Nanobody design against a PemK/MazF family toxin

The target is a type II toxin-antitoxin system PemK/MazF family toxin from Bacillales.

Target sequence: MISKVKQGDVWLADVVFKGTRQTKQRPVIIVGNELALDVDVIIAPVTSQQPRNKFDVVLEYWEEAGLLKPSTARTSKIISIHGSELKRHLGVLHNHDLERVLHMCRNLF

Starting nanobody: EVQLLESGGGLVQPGGSLRLSCAASGFTVSSYYMSWVRQAPGKGPEWVSGIDNDDGDGYYADSVKGRFTISRDNSKNTLYLQMNSLRAEDTAVYYCARNGPNDLVPLFDYRGQGTLVTVSS

All structures and outcomes here are computed, not measured, and come from evaluating the interface of each predicted complex.

Trial 1. The N53D+D54K+F108Y mutations boost predicted affinity for the target. Binder positions 53 and 54 sit in CDR2 and 108 in CDR3, and none holds a stable contact with the target before or after. Elsewhere, binder L104 stops touching target S71. The contacts do not explain the gain, and no single mutation can be credited. This variant becomes the current lead.

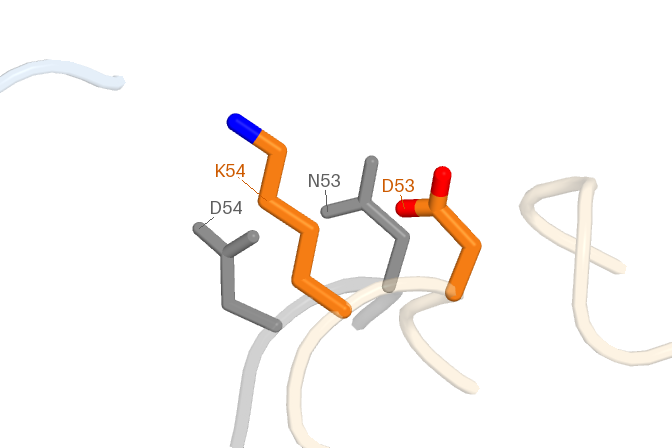
N53D and D54K, with old side chains in gray and new ones in orange; target residues, blue in the close-ups, are too distant to appear here. The close-ups each come from a single predicted structure, whose polar contacts are dashed; the text goes by what most predictions agree on, which may be fewer bonds.

Trial 2. Variant N102F is predicted to be a poorer binder than the current lead. In CDR3, N102 hydrogen-bonds to the backbone of target Q25, whereas phenylalanine only rests against that residue. Binder V105 also loses target L12 and P27, and binder L107 loses L12. The ring may be too bulky here, disturbing how the rest of the loop lies.

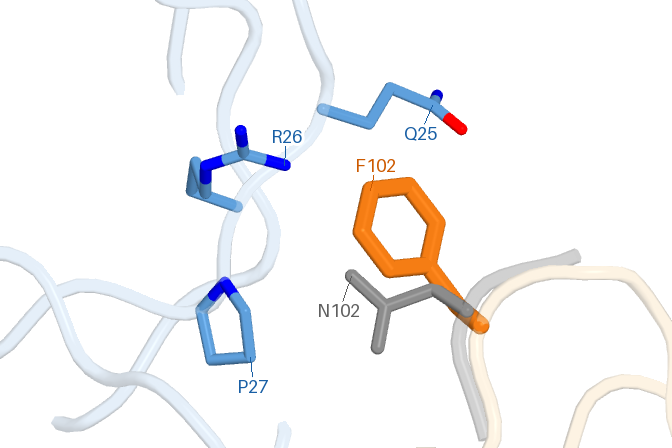
N102F beside target Q25, R26 and P27.

Trial 3. Y33L is modeled next, and it appears to impair binding severely. In CDR1, Y33 lies against target L68 and hydrogen-bonds to its backbone. With leucine, the nanobody cannot be placed reliably on the target. Leucine has neither the ring nor the hydroxyl, which suggests that hydrophobicity alone is not enough at this position.

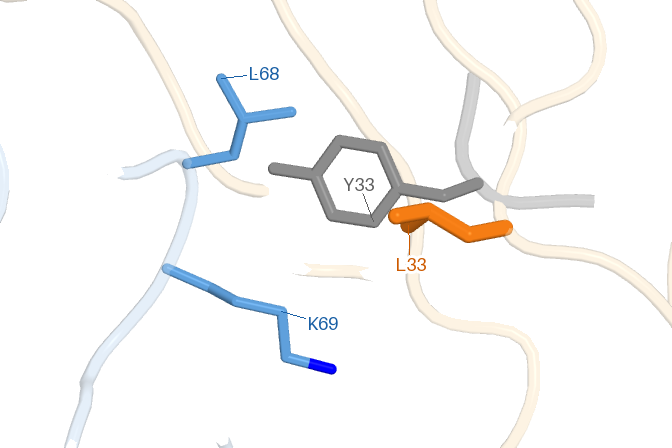
Y33L with target L68 and K69.

Trial 4. For V29I+G58A+P106R, predicted binding is weaker than that of the current lead. Binder positions 29 (CDR1) and 58 (CDR2) make no lasting target contact in either form. In CDR3, P106 packs against target L68. Arginine keeps that contact, reaches target G66 and hydrogen-bonds to the backbones of E63 and L67. Binder D103 gains packing with target K69, while binder L107 loses target L12. The new bonds may not repay the loss of proline's rigidity, though P106R is not tested alone.

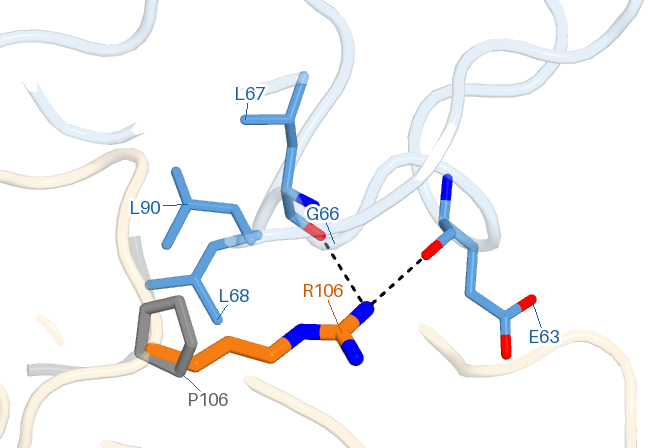
P106R among target E63, G66, L67, L68 and L90.

Trial 5. The D52W+L104N+P106F variant shows greatly reduced predicted binding and finds no dependable position on the target. In the current lead, D52 in CDR2 forms a salt bridge with target K69. L104 in CDR3 nestles among target P27, V46, T47, S48 and K69, and its backbone hydrogen-bonds to that of L68. Removing the acid and adding large rings could both be costly, but the three effects cannot be separated.

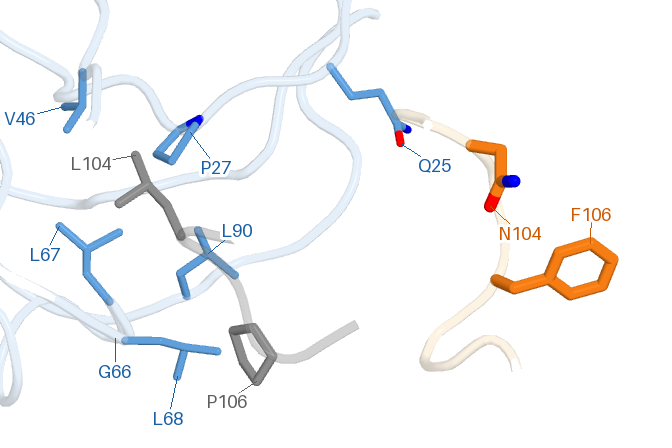
L104N and P106F, overlaid on the current lead's pose, near target P27, V46, L67 and L68.

Trial 6. The S35I mutation sharply lowers predicted affinity, leaving no credible model of the complex. S35 in CDR1 has no persistent contact with the target, so the contacts offer no explanation. This position usually lies near the base of CDR3, where a larger, branched side chain might displace the loop.

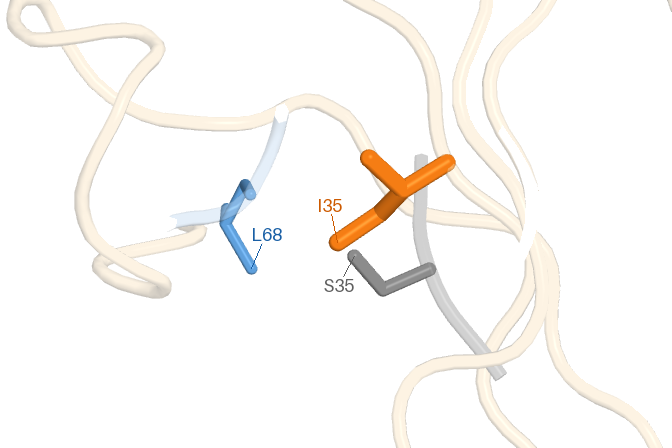
S35I with target L68.

Trial 7. Variant N99L+N102Y is predicted to be a much poorer binder, and its placement is uncertain. In the current lead's CDR3, N99 only grazes target L68, while N102 bonds to the backbone of target Q25. An aromatic ring at 102 may again fit badly, although N99L could also be responsible.

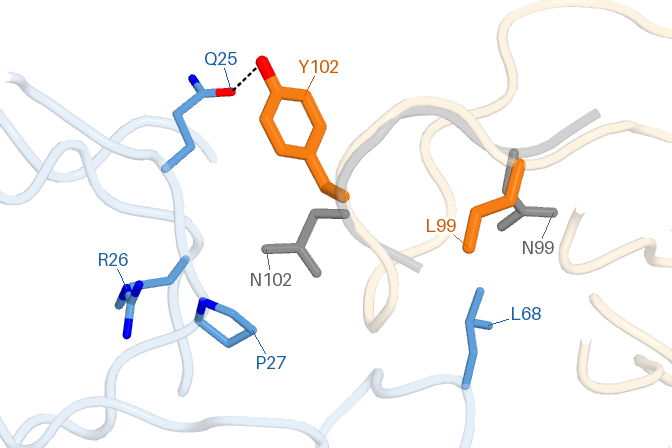
N99L and N102Y near target Q25, R26, P27 and L68.

Trial 8. When Y33F+N102L is modeled, it appears to weaken binding greatly, and no clear binding mode emerges. Both mutations remove groups that hydrogen-bond to the target backbone: the binder's Y33 hydroxyl at L68 and its N102 amide at Q25. Together with Y33L, this suggests that the hydroxyl matters, but the pair does not isolate it.

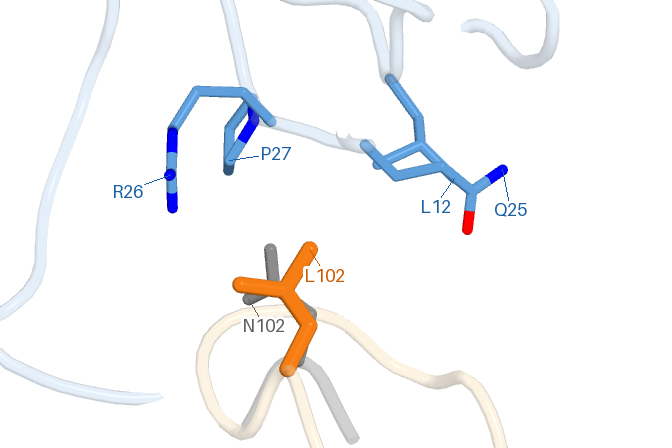
N102L beside target L12, Q25, R26 and P27.

Trial 9. With S35G+D103Y+L107K, computed binding is far weaker than that of the current lead, and the new contacts cannot be resolved. In CDR3, D103Y removes a salt bridge to target K69. L107K puts a positive charge where leucine touches target L12 and R88, and the arginine could repel it. Either change might account for the drop, as might a flexible glycine at binder position 35.

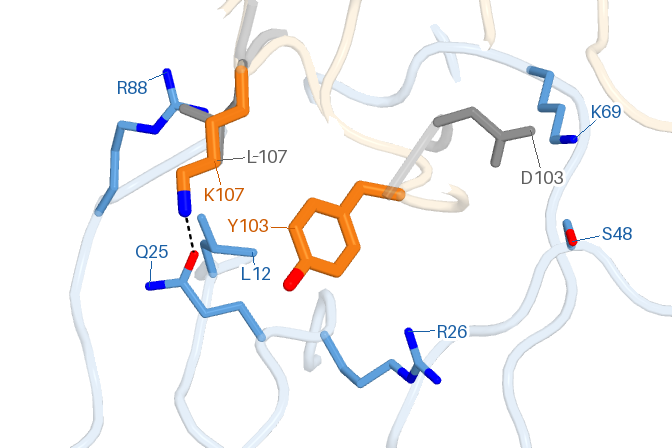
D103Y and L107K with target L12, S48, K69 and R88.

Trial 10. The S35D+D103S+L104G variant shows a large loss of predicted binding, with no trustworthy docking. Serine cannot keep binder D103's salt bridge to target K69, and glycine at 104 leaves no side chain to fill the space by target P27 and S48. Aspartate at binder position 35 may also bury a charge. Any of these could contribute.

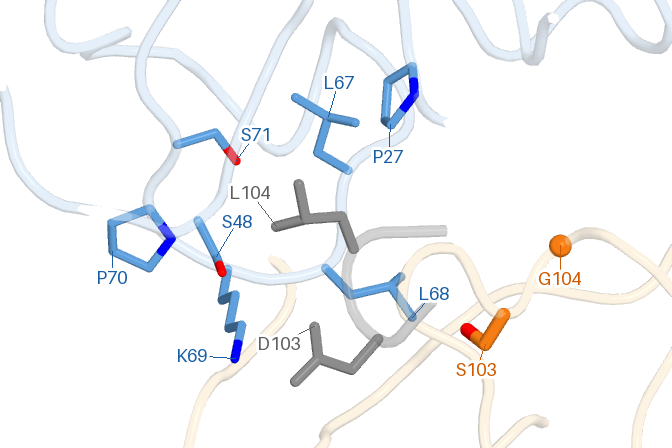
D103S and L104G, overlaid on the current lead's pose, near target P27, S48, K69 and S71.

Trial 11. The Y33R+L104I+V105N mutations severely compromise predicted affinity, and the nanobody has no settled orientation. The variant gives up the tyrosine that bonds to target L68 and moves the side-chain branch at binder position 104 closer to the backbone. It also puts a polar amide in CDR3 where V105 meets the hydrophobic target residues L12, P27 and L90. Losing Y33 may be sufficient, so little can be concluded about the other two.

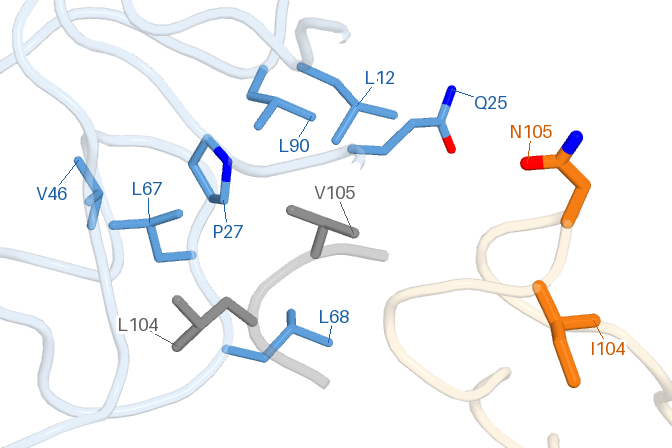
L104I and V105N, overlaid on the current lead's pose, near target L12, P27, V46 and L90.

Trial 12. Variant Y59F+N102R+L107F behaves in the prediction as a far weaker binder, without a well-defined complex. Y59 in CDR2 lies against target K69 and P70, and phenylalanine removes only its hydroxyl. Arginine at 102 brings positive charge toward a target surface bearing R26 and K69, and phenylalanine at 107 adds bulk by target L12 and R88. Repulsion and crowding are plausible, but neither is isolated.

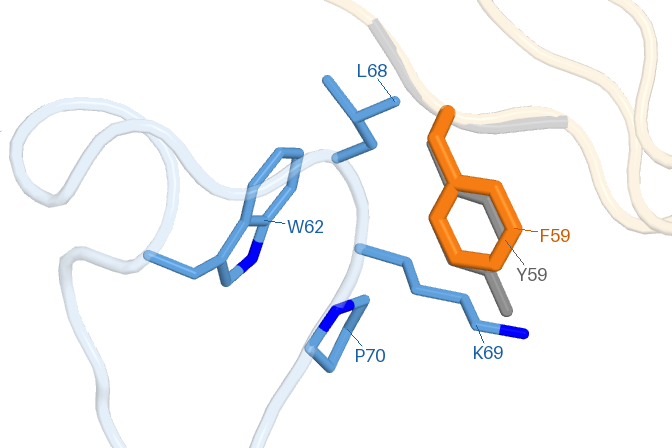
Y59F, overlaid on the current lead's pose, with target W62, L68, K69 and P70.

Trial 13. N102I+Y108F is modeled here, and it appears to enhance binding. Isoleucine gives up the hydrogen bond to target Q25 and instead packs against Q25 and L12. Binder position 108 returns to its original phenylalanine, still without a stable contact. Binder D103 gains a hydrogen bond to target S48, while binder V105 and L107 lose target L12 and binder D62 loses its packing with target E63. A compact, branched hydrophobe may suit this patch better than a ring, although Y108F could share the credit. The variant becomes the current lead.

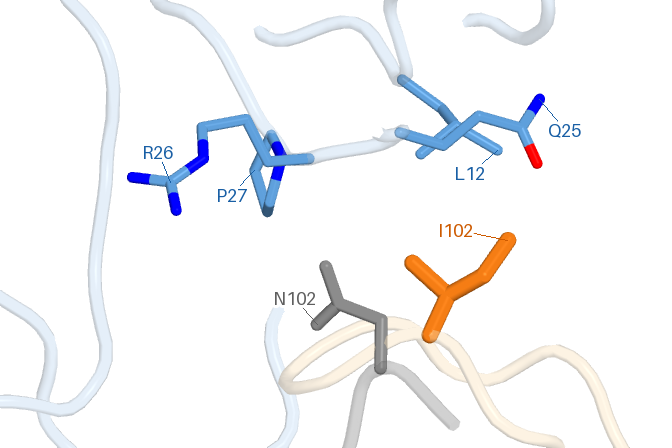
N102I beside target L12, Q25, R26 and P27.

Trial 14. For I102N+P106R+F108Y, predicted binding is far weaker than that of the current lead. Binder N102 recovers its bond to the target Q25 backbone but loses the isoleucine's packing. R106 touches target G66 and L68 and bonds to the L67 backbone, and binder D103 gains packing with target K69. Because the variant also undoes the previous trial, arginine cannot take all the blame, yet its extra contacts again accompany a poorer result.

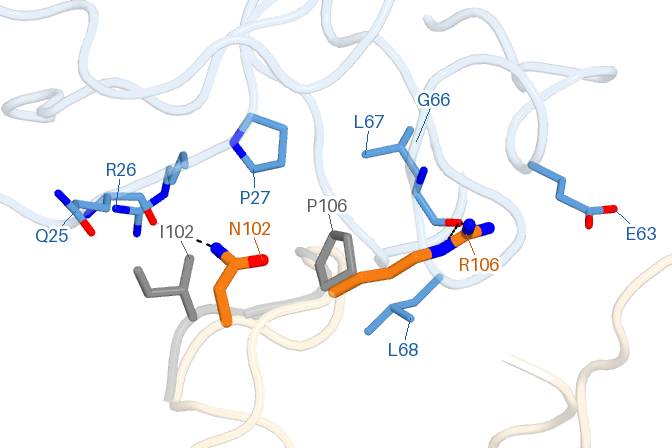
I102N and P106R near target Q25, G66, L67 and L68.

Trial 15. The G58A variant shows essentially unchanged predicted binding. Neither residue at this CDR2 position engages the target consistently, and the added methyl seems tolerated. This points to P106R or V29I as the likelier cause of the loss in trial 4. G58A is not carried forward.

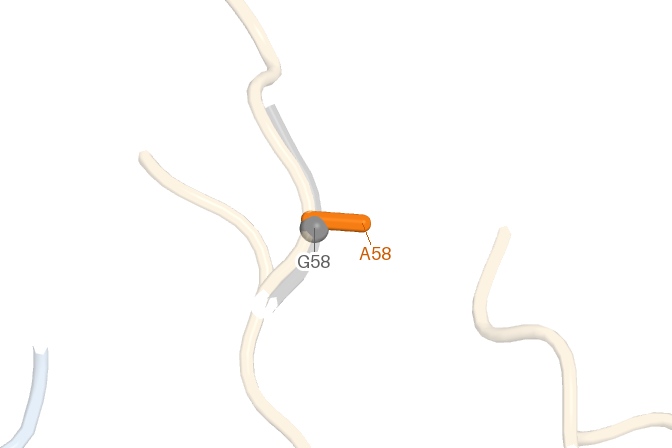
G58A, with no target residue near enough to be drawn.

Trial 16. The L104N mutation raises predicted affinity. Asparagine keeps the backbone hydrogen bond to target L68 and the packing with S48 and K69. It gives up target P27, V46 and T47, and hydrogen-bonds to S71, which leucine only touches. Binder Y33, D62 and L107 gain packing with target K69, E63 and L12, respectively, while binder I102 loses target L12 and binder V105 loses target L90. A site bordered by serines plausibly favors an amide of roughly leucine's size. The loss in trial 5 therefore probably owes more to D52W or P106F, though the background differs. This variant becomes the current lead.

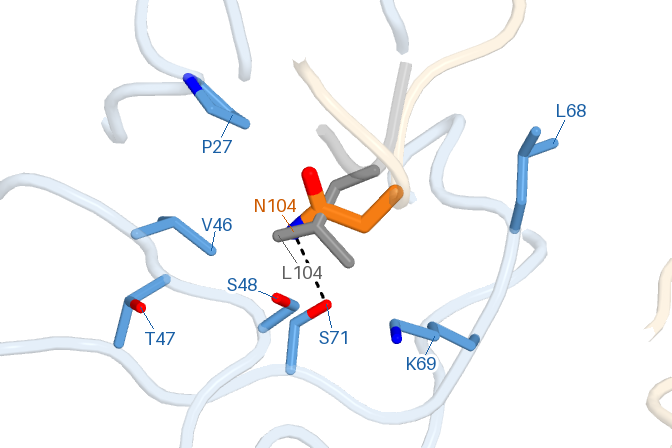
L104N among target P27, V46, T47, S48, L68, K69 and S71.

Trial 17. Variant N104D is predicted to be a severely compromised binder, with no reliable placement on the target. Aspartate has nearly the shape of the asparagine that bonds to target S71, but it is charged and its side chain cannot donate a hydrogen bond. Since leucine is tolerated here, the likelier problem is a partly buried charge next to binder D103.

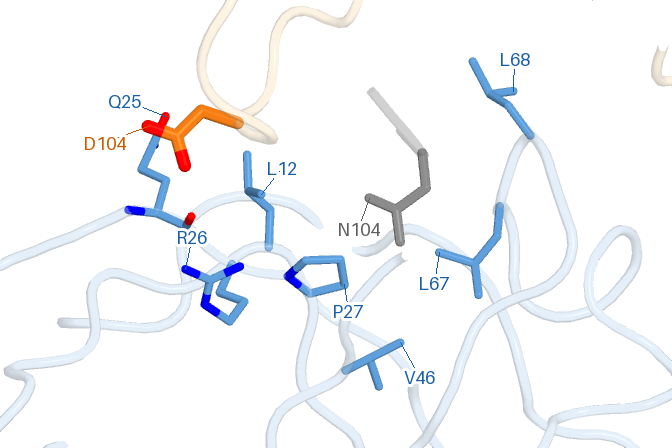
N104D, overlaid on the current lead's pose, near target P27, V46, L67 and L68.

The best design is the one from trial 16, which carries N53D+D54K+N102I+L104N. It is predicted to bind far better than the starting nanobody, with moderate confidence in the modeled interface.

Final sequence: EVQLLESGGGLVQPGGSLRLSCAASGFTVSSYYMSWVRQAPGKGPEWVSGIDDKDGDGYYADSVKGRFTISRDNSKNTLYLQMNSLRAEDTAVYYCARNGPIDNVPLFDYRGQGTLVTVSS

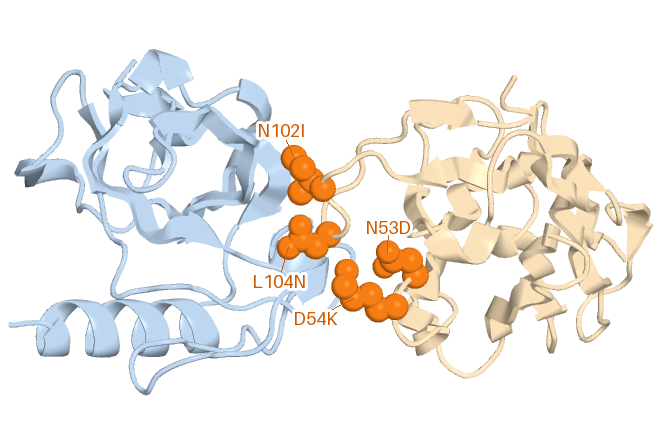
The final complex, with the target in pale blue, the binder in pale orange and side chains that differ from the start as orange spheres.

The predictions favor a binder that surrounds the target loop at L68 and K69. Binder Y33 and the backbone of 104 hydrogen-bond to the L68 backbone, binder W47 and P106 pack against L68, and the acids D52 and D103 pair with K69. Binder W47 and Y59 also lay aromatic rings against target W62, and the backbone of binder D62 bonds to target E63. In CDR3, the models prefer a neutral amide at 104, facing target S48 and S71, with aliphatic I102, V105 and L107 over target Q25, P27 and L12. Single mutations support tyrosine at 33, a small serine at 35 and asparagine at 104, while the other preferences rest on contacts or combined mutations. The predictions disfavor replacing Y33, adding bulk at 35, an aromatic ring at 102 and a negative charge at 104. Less certainly, they also disfavor replacing P106 or either acid that holds target K69.